Designing a minibinder against a MarR family regulator

The target is a MarR family transcriptional regulator from Flexistipes.

Target sequence: MTDENLLEKDISMTLAKVFFGMKKIFTKLWSEYDITPEQVGILTILWDEDGLSQHDIAKRSIKDAPSTARLISRLIDRGFVKCVTDRQDRRCTNVFLTEKGRKLEEPAKSIMPEYNSMIYNGISNKEKQELLGILQKMYNNIENIEVKDEENL

Starting binder: MSFDLLFKLLLLIMKLNIRLARKAGKEEHADKMEKDYEKIKNGDEGDDEDDALKEYFKEFLKVN

Computed backbone of the complex, before any changes:
């Protein structure tokens, strides 16, 4: 196995370890509330602007529509949000915070800066920007592969 | 950098690796990886995700 092949495998495994580690720390800091990073991500969007459509939520969160729908369904089941449906369509059109979902914003104000400080300790804003650019390039490359595969099916 | 971007990138990489395993004829390995991938993708369930990630990469290393 060449050094180049080992580097690419190391990057893939390190990315997973970073994601998993971030999720584990997040879960520990939010343990009183039994909520996931993905769910807090949706709530953060709604804390900024309540009553958004599922489409608008997906756009702001860089999530596809099926993933967004599943997360919203889970948030509804846990009582953090409620869905207003179009009378004609009966599908969930607009998502609103419940009182339970609204109340989470206050603890988030202290938990999220603490989480970010722990995760990015020793990492400058310039390094964060460079990392974001690299990750976005990788994302675009992989997404283009998926689009091609769907067109060939 | 948002957690959502990192998660979506991870899912895309994992899905690509499943497709590559299938193209290589490693269907049983790909099936196991896909099962773990789905647990992570739908993952509101905590400890199953930890185990699923470990099992996914254990299987990934067998193929690669």
């Amino acid at each position: 196995m060449t050094d180049e092949n080992l580097l690419e495998k190391d990057i893939s495994m390190t990315l997973a370890k970073v994601f998993f580690g971030m999720k584990k720390i997040f879960t520990k800091l939010w343990s009183e509330y039994d909520i996931t990073p993905e769910q807090v991500g949706i709530l953060t969007i709604l804390w900024d602007e309540d009553g958004l459509s599922q489409h608008d939520i997906a756009k702001r969160s860089i999530k596809d529509a099926p993933s967004t729908a599943r997360l919203i369904s889970r948030l509804i089941d846990r009582g953090f949000v409620k869905c207003v449906t179009d009378r004609q369509d009966r599908r969930c059109t607009n998502v609103f915070l419940t009182e339970k979902g609204r109340k989470l914003e206050e603890p988030a104000k202290s938990i999220m800066p603490e989480y970010n400080s722990m995760i990015y300790n020793g990492i400058s804003n310039k390094e964060k920007q460079e990392l974001l650019g690299i990750l976005q390039k990788m994302y675009n490359n992989i997404e283009n592969i998926e689009v091609k595969d769907e067109e060939n099916l | 950098m948002s957690f959502d971007l990192l998660f979506k990138l991870l899912l895309l990489i994992m899905k690509l690796n499943i497709r590559l395993a299938r193209k290589a004829g490693k269907e049983e390995h790909a099936d196991k990886m896909e099962k773990d991938y789905e647990k992570i993708k739908n993952g509101d369930e905590g400890d199953d995700e930890d185990d699923a990630l470990k099992e996914y990469f254990k299987e990934f290393l067998k193929v690669n």

Every structure here is a computed model of the binder with its target, and every outcome is a prediction, not a measurement.

The first variant, M1E+L6A+K41E, is predicted to impair binding, and the starting design stays. Binder M1 originally rests against target Y120, L131 and L135, binder L6 meets target L15, F19 and M22, and K41 is peripheral. The variant cannot be placed reliably. Adding charge and removing bulk at a hydrophobic surface are plausible causes, but the three replacements cannot be separated.

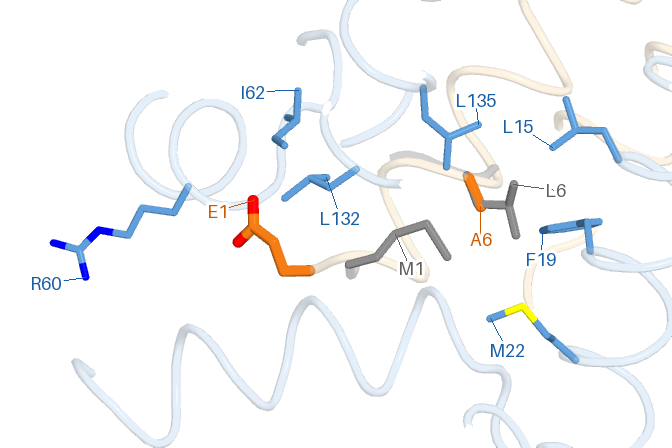
M1E and L6A, laid onto the earlier pose near target L15, F19, M22 and L135, with old side chains gray, new ones orange and target residues blue. In every panel, a dashed line is a polar contact in that particular model; the description keeps to bonds found in a majority of the models.

E49Q leaves predicted binding about the same and is not kept. In the binder's third helix, a salt bridge to target K23 becomes a hydrogen bond, and the glutamine also lies against target F20. A neutral polar group seems to serve as well as a charge here.

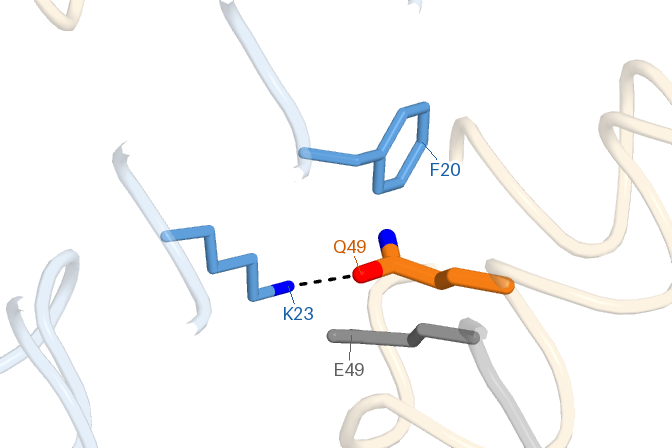
E49Q beside target F20 and K23.

By the model, L5F+D44E+D50E is more likely to bind, and it becomes the best design so far. In the first helix, L5 only grazes the target, whereas F5 settles against target L135, Q136 and Y139. Binder E44, in a loop, retains the salt bridge to target R74, while E50 trades contact with target F20 for a salt bridge to K24. Greater reach may help at each site, though no single replacement can take the credit.

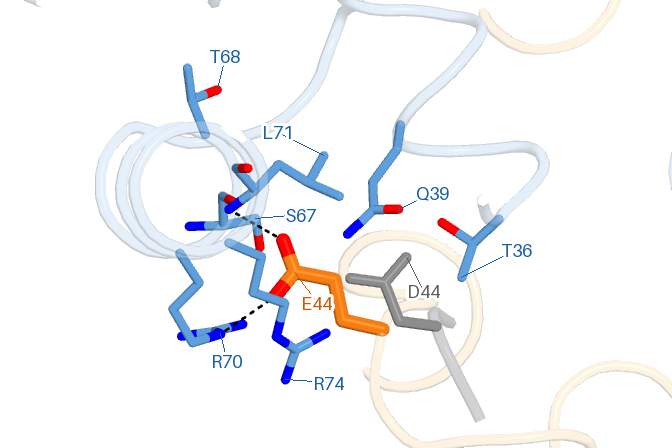
D44E near target R70, L71 and R74.

F3L+E49Q is predicted to improve binding, and both replacements are carried forward. Binder L3 keeps the phenylalanine's contacts with target F19 and M22 and meets F26 in place of K23, suggesting a good fit among nonpolar side chains. Q49 again hydrogen-bonds to target K23. Its earlier neutral result points toward F3L as the useful change, but the background now differs and F3L is not tested alone.

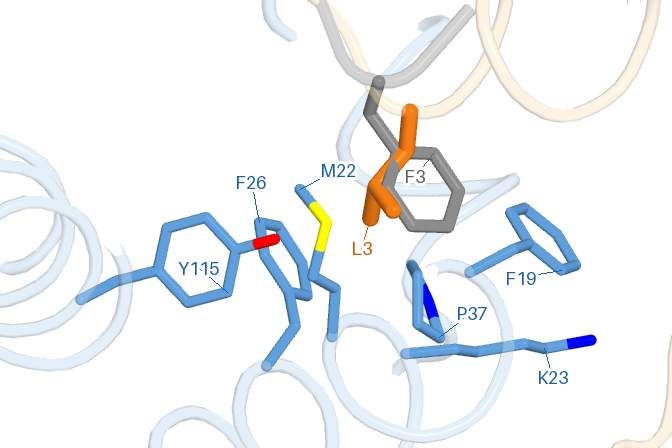
F3L among target F19, M22, K23 and F26.

R19K makes little difference to predicted binding and is set aside. Binder R19 forms a salt bridge with target D149, while the shorter lysine only brushes E146 and D149. That bridge, near the end of the target chain, appears dispensable.

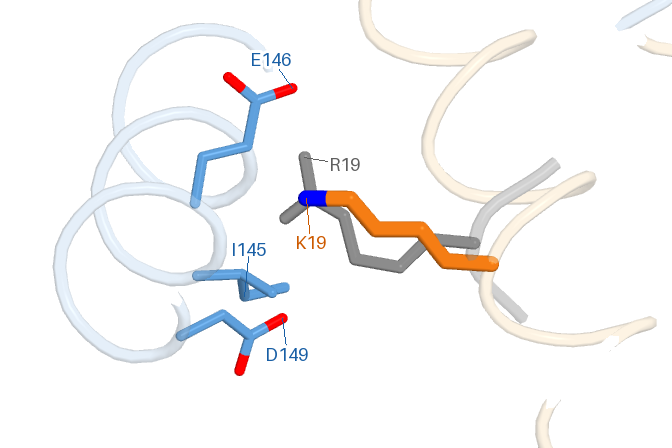
R19K near target I145, E146 and D149.

The variant L9M+K15N+E44Y is less likely to bind, by the model, and is dropped. Binder M9 still meets target L135, M138 and Y139 but loses the leucine's contact with L15. N15 gives up a salt bridge to target E146, and Y44 gives up the one to target R74 without finding a lasting partner. Any of these losses could contribute.

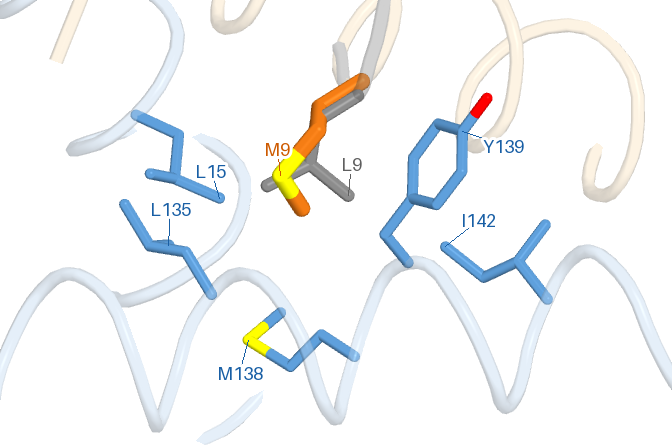
L9M among target L15, L135, M138 and Y139.

F57A is predicted to improve binding and joins the best design so far. In the third helix, F57 lies against target S12, M13 and A16, whereas the alanine touches target L7. Other contacts shift: binder I13 gains target S12, E50 gains target F20, and L61 moves from target M13 to D3, while binder L10 and F60 lose target F19 and K9, respectively. Removing the ring may let the helices settle more comfortably, although the contacts alone do not explain the gain.

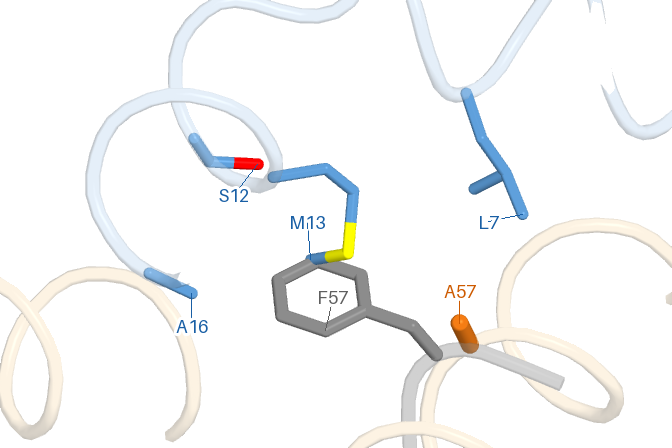
F57A near target L7, S12, M13 and A16.

L9Q is predicted to impair binding severely and is rejected. Binder L9 sits in a hydrophobic pocket formed by target L15, L135, M138 and Y139. Glutamine hydrogen-bonds to the backbone of L135 but loses L15 and M138. The new bond probably cannot repay the cost of burying a polar amide and losing the leucine's fit.

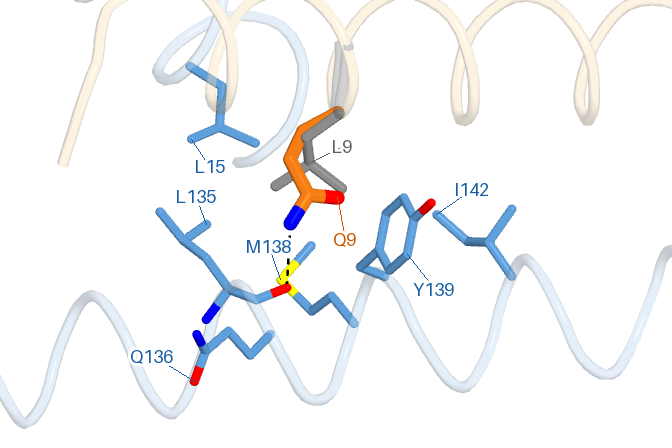
L9Q among target L15, L135, M138 and Y139.

With L12A+R19Q, predicted binding is essentially unchanged, so neither is kept. Binder A12 still touches target Y139, as the leucine does. R19 by now only skims target E146 and D149, and glutamine does likewise. Neither position seems to need its original side chain.

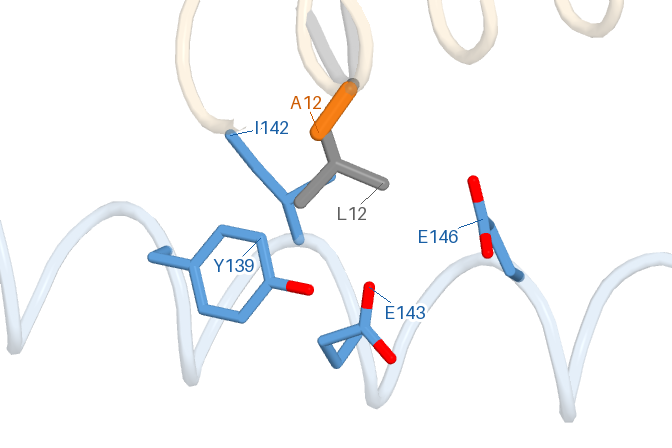
L12A near target Y139 and I142.

M1S+F7L also has little effect on predicted binding and is not adopted. Serine gives up the contacts of binder M1 with target L132 and L135, while binder L7 takes over the ring's contact with target F19. Binder L6 gains F19 too. The methionine thus looks optional, and an aliphatic side chain seems adequate at position 7.

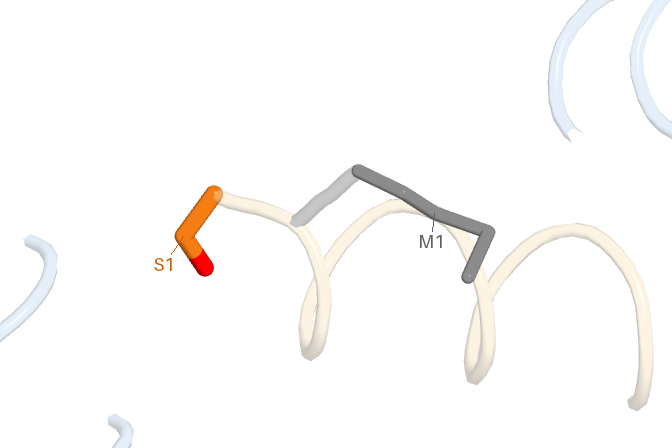
M1S, with the old binder laid onto the new pose and no target residue close enough to draw.

By the model, M1L+L12K is about as likely to bind as the best design so far, which stays. Binder L1 meets target L131 and L135, and its backbone hydrogen-bonds to Y120. Binder K12 keeps target Y139, adds I142 and forms salt bridges with E143 and E146, while binder I13 loses I142. The new charge pairs bring no net gain, perhaps because water competes for them.

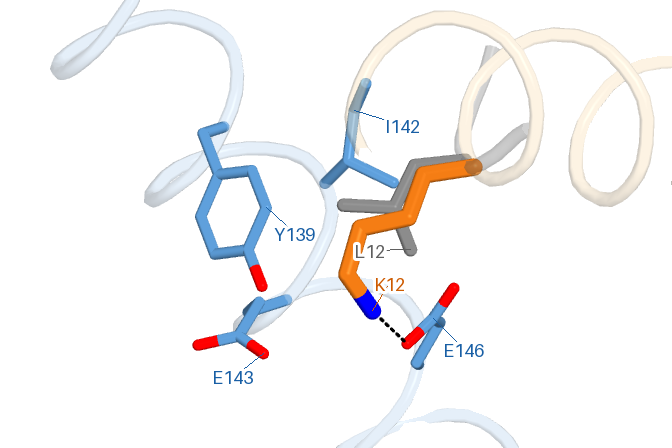
L12K beside target Y139, I142, E143 and E146.

R19K, tried on the current background, again leaves predicted binding level and is not kept. Arginine and lysine both make only glancing contact with target E146 and D149, consistent with a minor role for this position.

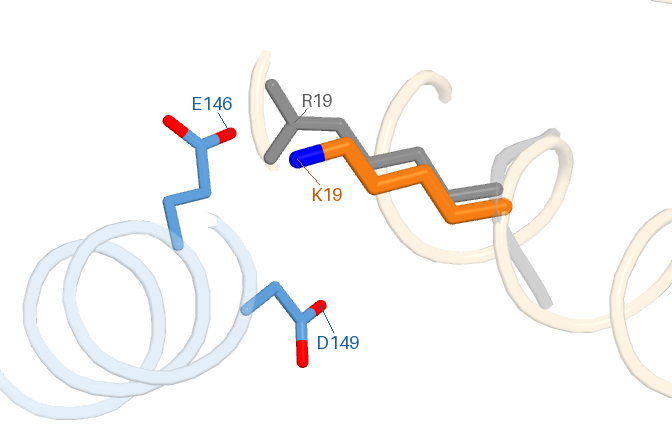
R19K near target E146 and D149.

I13V+E50D+A57F is predicted to impair binding and is discarded. The smaller binder V13 draws back from target S12 and I142. D50 loses the salt bridge to target K24 and most of the contact with F20. The restored F57 returns to target S12, M13 and A16. The result agrees with the earlier preference for alanine at 57, but either shortened side chain could share the blame.

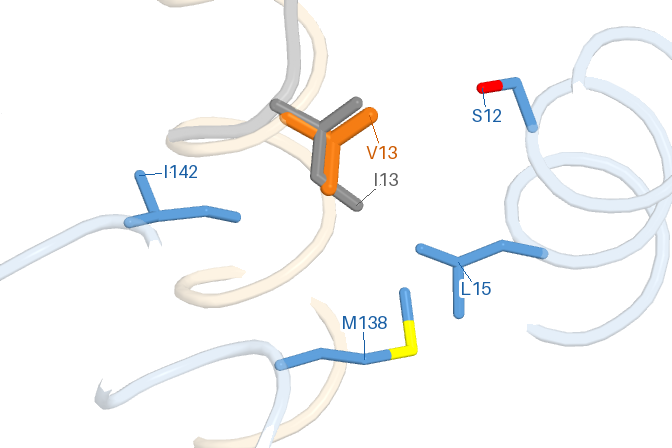
I13V near target S12, L15 and I142.

M1Y+F5Y+L10W is far less likely to bind, by the model, and is rejected. Beforehand, binder M1 touches target L132 and L135, F5 fits among target I62, L135, Q136 and Y139, and L10 faces target A16. The variant has no dependable modeled position on the target. Three enlarged side chains may overcrowd the interface, but which matters is unknown.

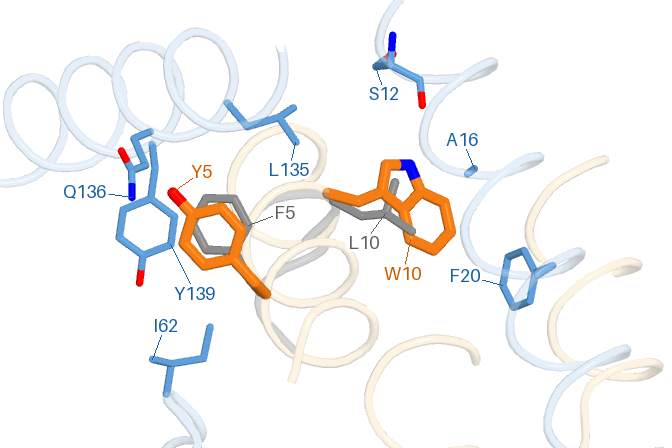
F5Y and L10W near target A16, F20, I62, L135 and Y139.

E34K+L53Y is predicted to improve binding and becomes the best design so far. Position 34, in the binder's second helix, makes no lasting target contact with either charge. Y53 meets target A16 and F20 just as the leucine does, while binder L10 gains target F20, L16 gains target I142, and A57 loses target L7. The broader ring may suit F20, but an indirect effect of E34K cannot be excluded.

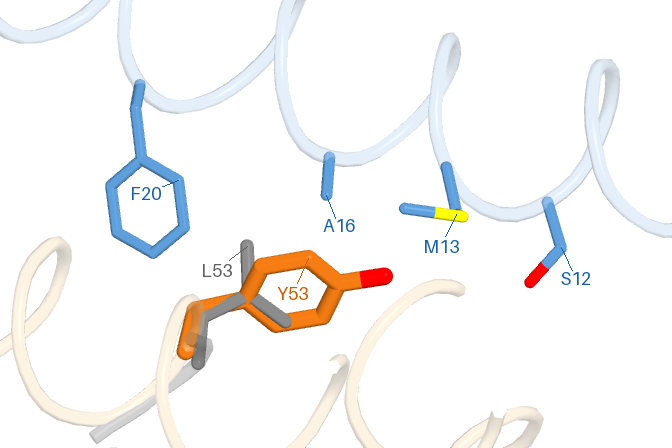
L53Y beside target A16 and F20.

F7L+L16V produces no clear change in predicted binding and is left out. Binder L7 again preserves the contact with target F19. Binder V16 exchanges the leucine's partners, target I142 and I145, for E146, suggesting that this end of the interface can accommodate a smaller residue.

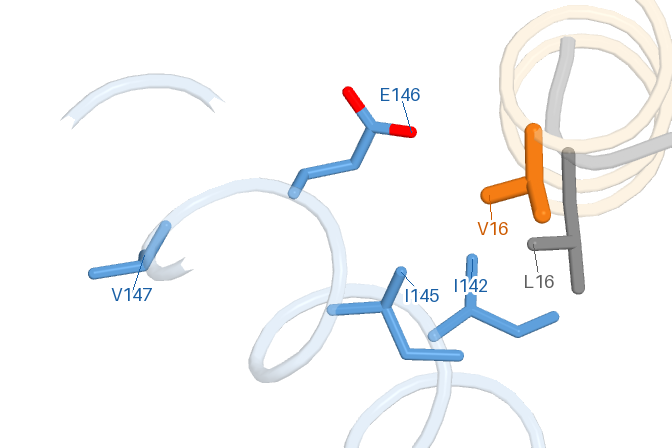
L16V near target I142, I145 and E146.

The model rates L9F+K41R less likely to bind, and it is not kept. Binder F9 meets the same target L15, L135, M138 and Y139 as leucine, but binder M1 loses target L132 and F5 loses target Q136. R41 adds a salt bridge to target E150, where lysine has no stable partner. The larger ring may displace its neighbors, although its effect is not separated from K41R.

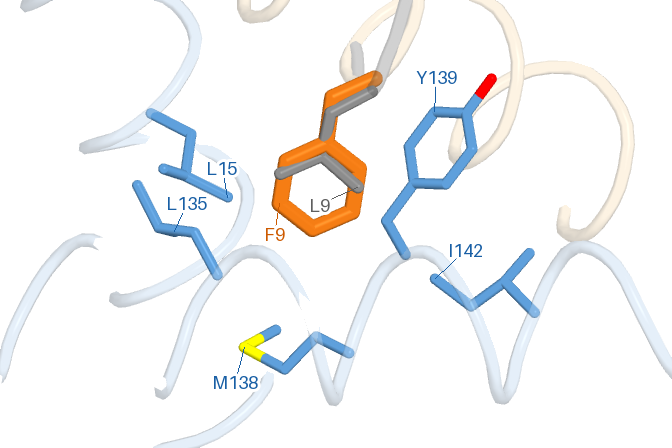
L9F among target L15, L135, M138 and Y139.

The best design overall carries F3L+L5F+E34K+D44E+E49Q+D50E+L53Y+F57A. It is predicted to bind far better than the starting design, with a confidently modeled interface.

Final binder: MSLDFLFKLLLLIMKLNIRLARKAGKEEHADKMKKDYEKIKNGEEGDDQEDAYKEYAKEFLKVN

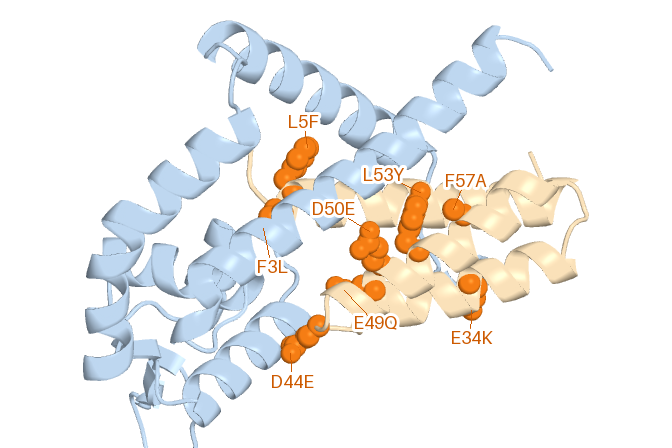
The whole final complex, with the target pale blue, the binder pale orange and side chains that differ from the start as orange spheres.

For this target, the predictions favor a closely fitted hydrophobic face on the binder's first helix. The clearest preference is leucine at 9, among target L15, L135, M138 and Y139. Glutamine there is strongly disfavored, and methionine and phenylalanine appear only in variants predicted to bind less well. Around it, the favored design has L3 against target F19, M22 and F26, F5 against target L135, Q136 and Y139, and L6, L10 and I13 against target M22, A16 and I142, respectively.

On the third helix, the predictions favor a small residue at 57 and, less certainly, tyrosine at 53 over target A16 and F20. Glutamates at binder 44 and 50 pair with target R74 and K24, and position 49 accepts glutamine or glutamate beside target K23. Binder positions 1, 7, 12, 16 and 19 tolerate some change, and extra salt bridges toward the target's acidic C-terminal end show no predicted benefit. The main things to avoid are burying a polar group at 9, restoring the ring at 57, and enlarging several side chains on the first helix's contact face at once.